# Reshaping a nanobody interface with limonene-1,2-epoxide hydrolase

The target is limonene-1,2-epoxide hydrolase: MTNNKRTIQKYMEGFRETDREKIQSCLTDDVEWEIPGLFHSRGRAAFNNHIVDPGFAGNPIISVTRMTEENDVVIAEGTVLATREDGTSLPLAFCDVFELENGKIRRLTSYLMETGKPASCSGV

The starting nanobody, numbered sequentially along its chain, is: QVQLQESGGGLVQAGGSLRLSCAASGSISNIYRMGWYRQAPGKEREFVAAITSDGSTEYRDSVKGRFTISRDNAKNTVYLQMNSLKPEDTAVYYCAALSISPYAIGDYWGQGTQVTVSS

A model of the two together, with the target as the first chain:
């Protein structure tokens, strides 16, 4: 396993545990994160504001099904199962494109898709 | 968890104004977008207005120029100023919030506040 893939494994472990220090250790100071068509953030502090506190719902169940690497780009594909506040499941599929610099994440582009059926009063 | 509490609804005559408030509490650090939806009896819930964390706003076409959404970050509160109200604006207004993290997207809803515009 490459050093870049080890960084992505550590990053994913950080999200499974909601371990902010572990997650931030994987990021450059000027890390960028984009969800195309939704938002773009810059900097480690901004990224940290988007790390969810799981509360009663518990930590997300993250399954990384494949990691593909070329040069300093790692693509991680997988699924997440999370619980909404009302107790219903939120199944997601993801494809994350990581661009690394010296073994740390410099840029993340996230492609996220809800894979379950929408609730009857679909939200945003 | 995020809790949303609406206030400011009521009865008003056509041409009048109301200001709705939505206060957010709980785990609010990852809220990206807050906004308002409305539902009249026998109709589907429809989008009214939203504001994102960067201050960008979006409006349903039928309320543009009449409604203004704004945010007070210190109070974690979003406001909907509704001017030139019409009977067609009569509905229960719901506050909604979009929470975003790399591996979770979720929405939260308030209980709703009634707005009634009499002719």
């Amino acid at each position: 396993m490459t050093n870049n893939k080890r960084t992505i494994q550590k990053y994913m472990e950080g999200f499974r545990e909601t371990d902010r220090e572990k997650i931030q250790s994987c990021l450059t100071d000027d890390v960028e994160w984009e969800i195309p068509g939704l938002f773009h953030s810059r900097g480690r502090a901004a990224f940290n504001n988007h790390i969810v506190d799981p509360g009663f719902a518990g930590n997300p169940i993250i399954s990384v099904t494949r990691m593909t690497e070329e040069n300093d780009v790692v693509i991680a594909e997988g699924t997440v199962l999370a619980t909404r506040e009302d107790g219903t499941s939120l199944p997601l599929a993801f494809c994350d494109v990581f661009e690394l610099e010296n073994g740390k994440i410099r840029r993340l582009t996230s492609y996220l898709m809800e894979t379950g059926k929408p609730a009857s009063c679909s939200g945003v | 968890q995020v809790q949303l509490q609406e206030s400011g609804g009521g009865l008003v005559q056509a041409g009048g104004s109301l200001r709705l408030s939505c206060a957010a509490s709980g785990s609010i650090s990852n809220i990206y977008r807050m906004g308002w939806y409305r539902q009249a009896p026998g109709k589907e819930r429809e989008f009214v207005a939203a504001i994102t964390s960067d201050g960008s706003t979006e409006y349903r076409d039928s309320v543009k120029g009449r409604f203004t959404i704004s945010r007070d970050n210190a109070k974690n509160t979003v406001y909907l100023q509704m001017n030139s109200l019409k009977p067609e604006d009569t509905a229960v207004y719901y506050c909604a919030a979009l929470s975003i993290s790399p591996y979770a997207i979720g929405d939260y809803w308030g209980q709703g506040t009634q707005v009634t515009v009499s002719s």

All structures and binding effects here, however plausible, are computed rather than measured.

## CDR3 and the hydrophobic pocket

The first mutant combines A97F and A104Y in CDR3, and predicted binding is greatly improved. A104 only grazes target V52 and L92, whereas the tyrosine lies against target V52, D53, F56, P60 and A82. The nanobody shifts, bringing its I28 against target P54 and letting its S99 hydrogen-bond to target D53. F97 makes no lasting contact, so the tyrosine's broad ring is the likelier contributor, though neither mutation is tested alone. This mutant becomes the current lead.

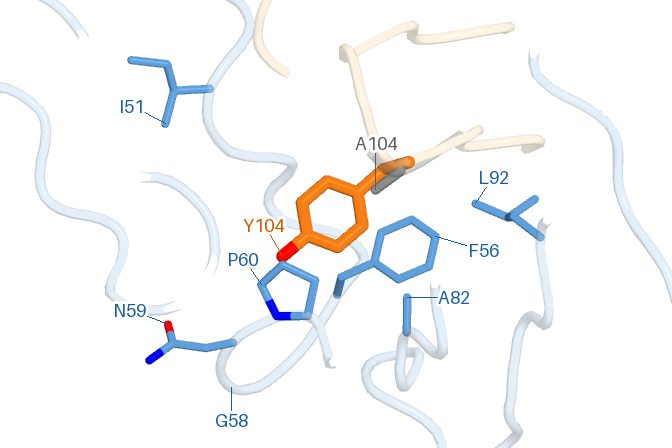
A104Y near target F56, P60 and A82, with the old side chain gray, the new one orange and target residues blue. These views use one predicted model apiece and draw its polar contacts as dashes; the text counts only contacts that most of the models share.

Placing tryptophans in CDR3 with I100W and Y103W is expected to reduce affinity sharply. In the current lead, I100 touches target W33 and I35. Y103 sits in a pocket of target Y11, M12, F15, I62, V80 and F94, and hydrogen-bonds to target D96. The mutant cannot be placed reliably on the target, so crowding by the larger rings is only a guess. Neither mutation is kept.

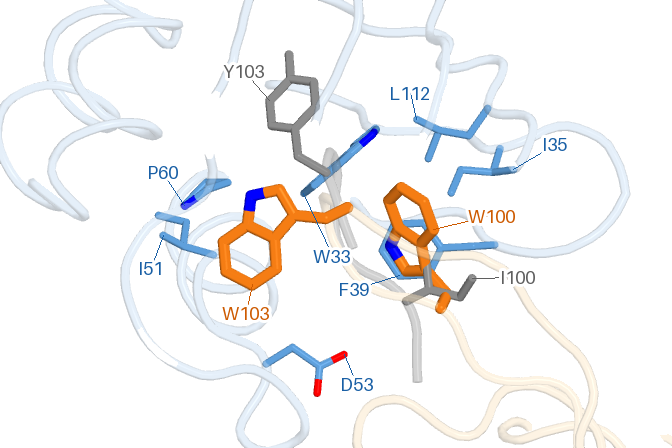
Y103W and I100W, shown with target W33, I35, F39 and I51.

With P102A and Y104K, the modelled interaction gets weaker. A102 retains target F15 and W33 and adds a backbone hydrogen bond to target H50, but gives up the proline's packing against target F47 and H50. K104 bonds to the backbone of target I51, yet of the tyrosine's partners it keeps only F56. The new hydrogen bonds apparently fail to repay the lost packing, and the current lead stays.

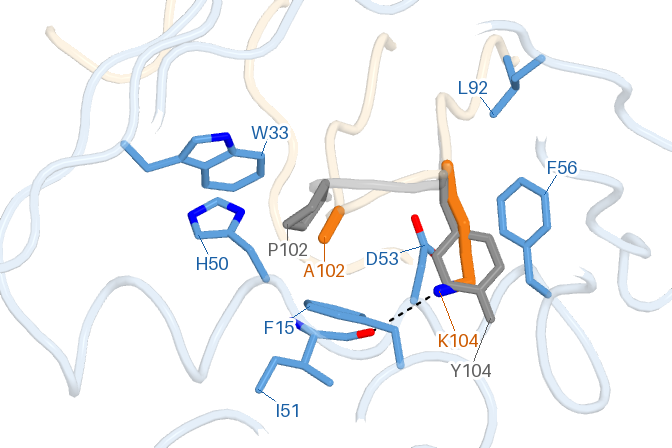
Y104K and P102A among target F15, W33, H50, I51 and F56.

The CDR3 combination S101N, Y103R and Y104I is expected to hurt badly and is dropped. It replaces a serine resting on target H50 and both well-packed tyrosines, and no dependable binding mode emerges. Arginine might seem a match for target D96, but burying a charge among so many nonpolar side chains is probably costly.

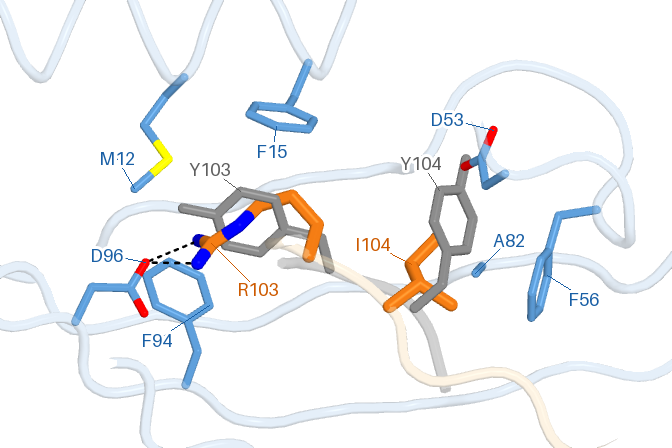
Y103R and Y104I with target M12, F15, F56, F94 and D96.

Pairing Y104A with I105L reduces predicted binding. A104 reaches only target F56, while L105 keeps target L112 but loses target L92. Since F97 is still present, the result supports a role for Y104 in the earlier gain, although the leucine may share the blame here. The current lead is retained.

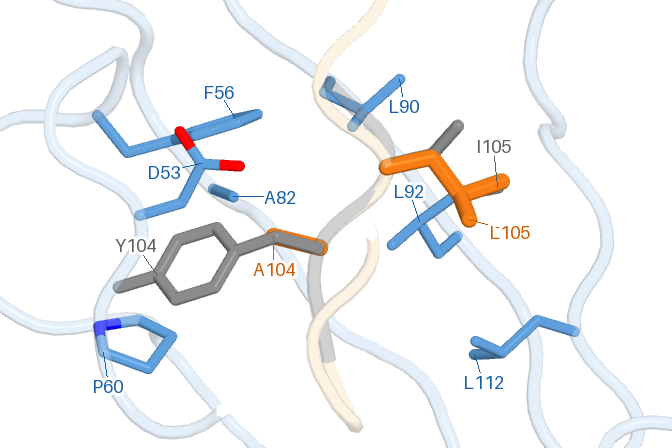
Y104A and I105L beside target F56, P60, L92 and L112.

## CDR1, CDR3 and the target's 49–56 segment

Y32V in CDR1, together with S101N and G106Y in CDR3, leaves predicted binding essentially unchanged. V32 still touches target F39 but loses the packing and backbone hydrogen bond at target L38. In exchange, N101 bonds to the backbone of target H50 and I51, and Y106 leans on target F56 and R84. Gains and losses may cancel, and none of these mutations is carried forward.

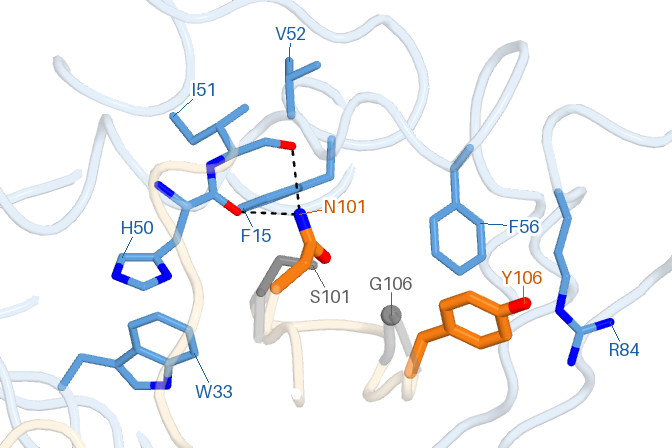
S101N and G106Y with target H50, I51, F56 and R84.

When N30Y in CDR1 joins Y108K in CDR3, the modelled interface deteriorates. Y30 stays against target N49 and H50 but lacks the asparagine's hydrogen bond to the N49 backbone. K108 merely brushes target R84, forfeiting the tyrosine's bonds to target D53 and the G55 backbone. The nanobody also shifts. Losing these polar anchors is a plausible cause, and the current lead stands.

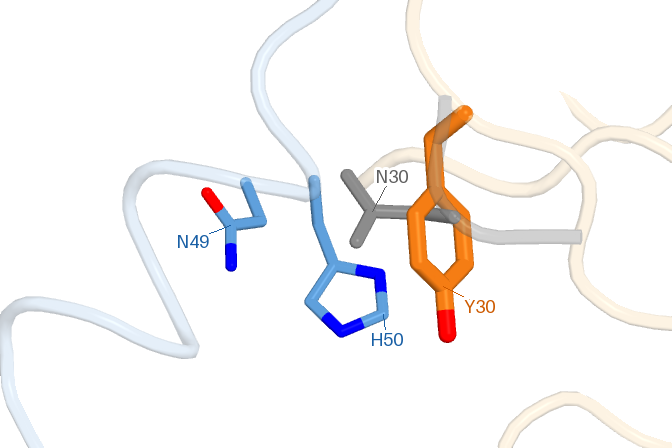
N30Y next to target N49 and H50.

The CDR3 pair S99T and I105F is expected to enhance affinity. Both positions keep their partners: T99 hydrogen-bonds to target D53, and F105 rests on target L92 and L112. The aromatic ring may cover those leucines more fully, though its effect is not isolated. Nearby, binder I100 gains target F39, and binder S101 trades packing against target H50 for a bond to its backbone. Both mutations enter the current lead.

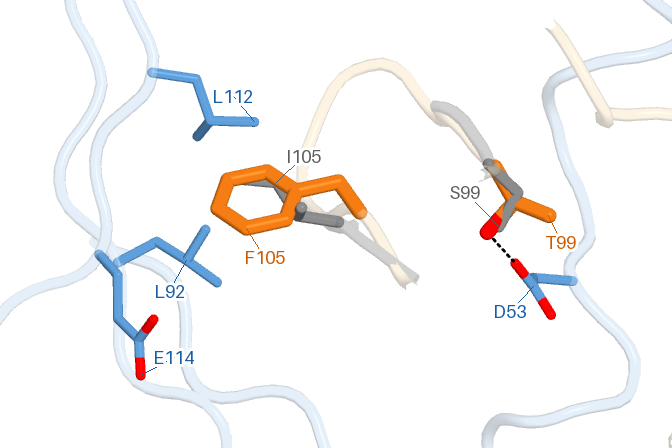
I105F and S99T with target D53, L92, L112 and E114.

For N30L, I100T and S101M, predicted binding is greatly reduced. L30 cannot make the asparagine's hydrogen bond to target D53, and the smaller, more polar T100 loses target W33 and F39. M101 touches target H50, V52 and D53 but gives up the serine's hydrogen bond. Binder I28 and S29 also lose contacts, suggesting that CDR1 loosens. The mutant is set aside.

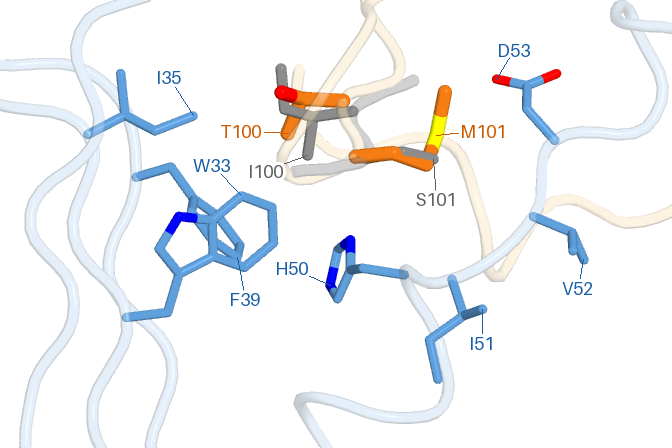
S101M and I100T among target W33, I35, F39, H50 and D53.

S29K and N30R in CDR1, combined with S101Y, make the modelled interaction far weaker. The small residues they replace hydrogen-bond to the target's N49 backbone, D53 and H50 backbone, respectively. Long side chains may not fit at such close range, but there is no trustworthy structure to confirm this. The current lead remains.

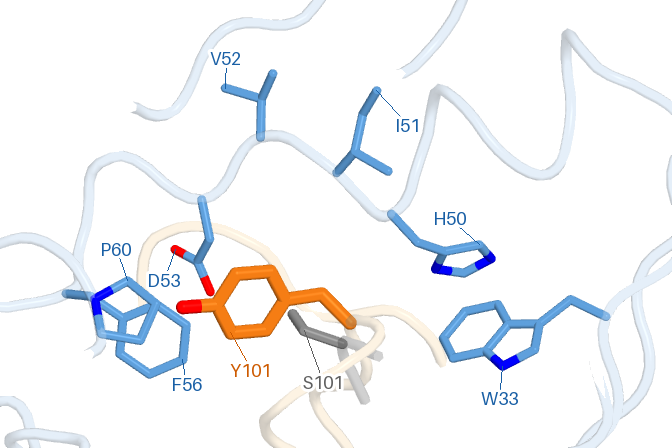
S101Y with target W33, H50, V52, D53 and F56.

## CDR2 and the flanks of CDR3

The modelled interface improves with none of the side chains at the CDR3 tip changed in the mutant T52R, L98H and T99G.

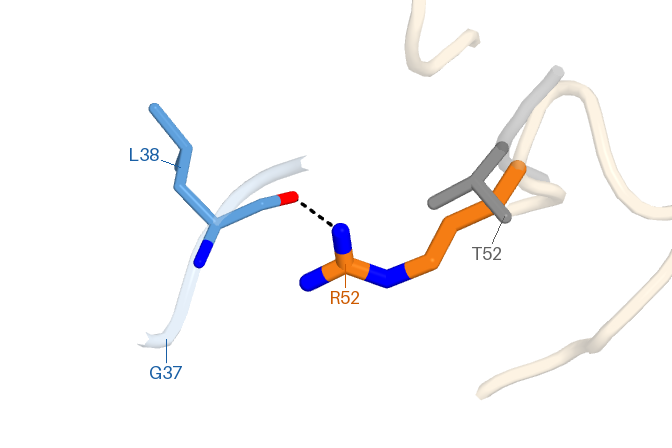
T52R beside target G37 and L38.

N30S in CDR1, E58N in CDR2 and S101G in CDR3 are added to that mutant, now the current lead, and are expected to leave affinity about the same. S30 preserves the hydrogen bonds to target H50 and D53, and position 58 has no lasting contact before or after. G101 loses the serine's bond. Binder Y104 gains bonds to the backbone of target H50 and V52 while leaving target P60 and A82. This looks like an even trade, and it is not adopted.

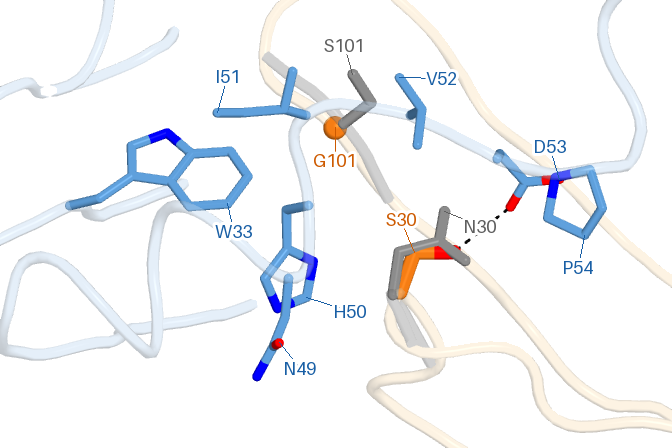
N30S and S101G near target W33, N49, H50 and D53.

Within CDR3, F97A, S101G and G106S are together expected to help. S106 hydrogen-bonds to target D53, which the glycine only skimmed. G101 again gives up a bond but may let the loop settle, as binder P102 regains contact with target H50. Position 97 has no steady contact either way, suggesting that its phenylalanine is dispensable. This mutant takes over as the current lead.

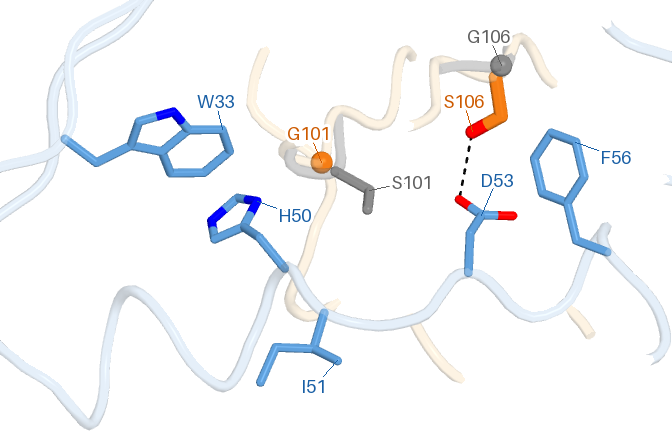
S101G and G106S with target W33, H50, D53 and F56.

## Around target L92, D53 and D96

With S29F, F105R and S106G, the modelled interface deteriorates severely. F29 loses target N49, R105 keeps target L112 but leaves L92 and E114, and G106 surrenders the bond to target D53. Binder N30 loses its bond to that aspartate too. The arginine forms no salt bridge with target E114 and seems poorly suited to the leucine patch. The current lead is kept.

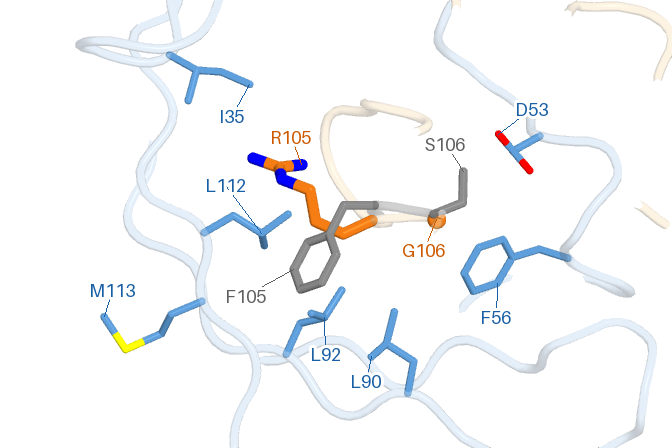
F105R and S106G with target D53, F56, L92 and L112.

The CDR3 mutations G99K, G101F and Y108H are expected to reduce affinity greatly. K99 finds no steady partner despite the nearby target D53, and H108 loses the tyrosine's bonds to target D53 and G55. F101 gains packing against target H50, V52 and D53, as methionine did, but binder N30, R52 and I100 all lose contacts. Bulk at 101 may displace its neighbours, and the mutant is discarded.

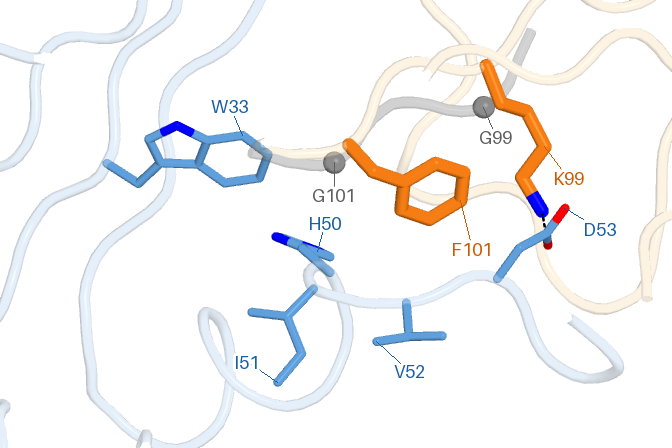
G101F and G99K near target W33, H50, V52 and D53.

Combining N30R, Y103H and F105R makes the modelled interaction much weaker. H103 stays in the pocket but loses target Y11 and the hydrogen bond to target D96, probably because it is shorter. R30 finds contacts along target V52 to P54 but brings its positive charge close to target R20. R105 again holds only target L112. None of these mutations is retained.

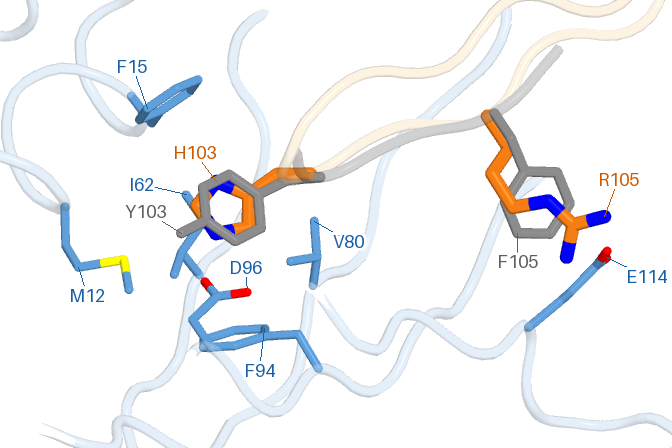
Y103H and F105R with target M12, F15, F94, D96 and E114.

## The whole interface

The best design carries T52R, L98H, S99G, S101G, A104Y, I105F and G106S, and its predicted binding is greatly improved over the start: QVQLQESGGGLVQAGGSLRLSCAASGSISNIYRMGWYRQAPGKEREFVAAIRSDGSTEYRDSVKGRFTISRDNAKNTVYLQMNSLKPEDTAVYYCAAHGIGPYYFSDYWGQGTQVTVSS

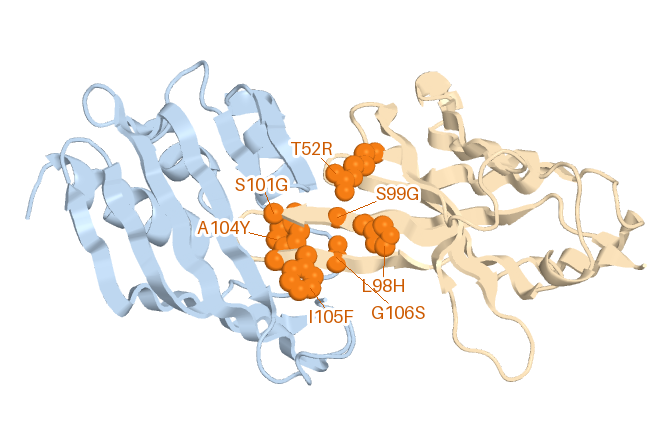
The final complex, with the target pale blue, the nanobody pale orange and side chains that differ from the start as orange spheres.

The predictions favor a CDR3 that fills the target's nonpolar surfaces. Binder Y103 occupies the pocket and reaches target D96, Y104 covers the target loop around V52 and F56, and F105 lies on target L92 and L112. Binder I100 and P102 supply compact hydrophobic packing.

Around this core, they favor hydrogen-bond donors facing target D53: a small polar residue at binder position 30, serine at 106 and tyrosine at 108. In CDR2, arginine at 52 reaches the backbone of target L38, where threonine makes no lasting contact. That bond may explain the gain it shares with H98, which has no steady partner, and G99, which gives up a bond to target D53. Position 101 accommodates glycine, serine or asparagine.

The predictions argue against bulky residues at binder positions 30 and 101, positive charges at 103 to 105, and replacing the tyrosines at 103, 104 or 108. Because every mutant combines several mutations, these preferences are inferences from recurring patterns.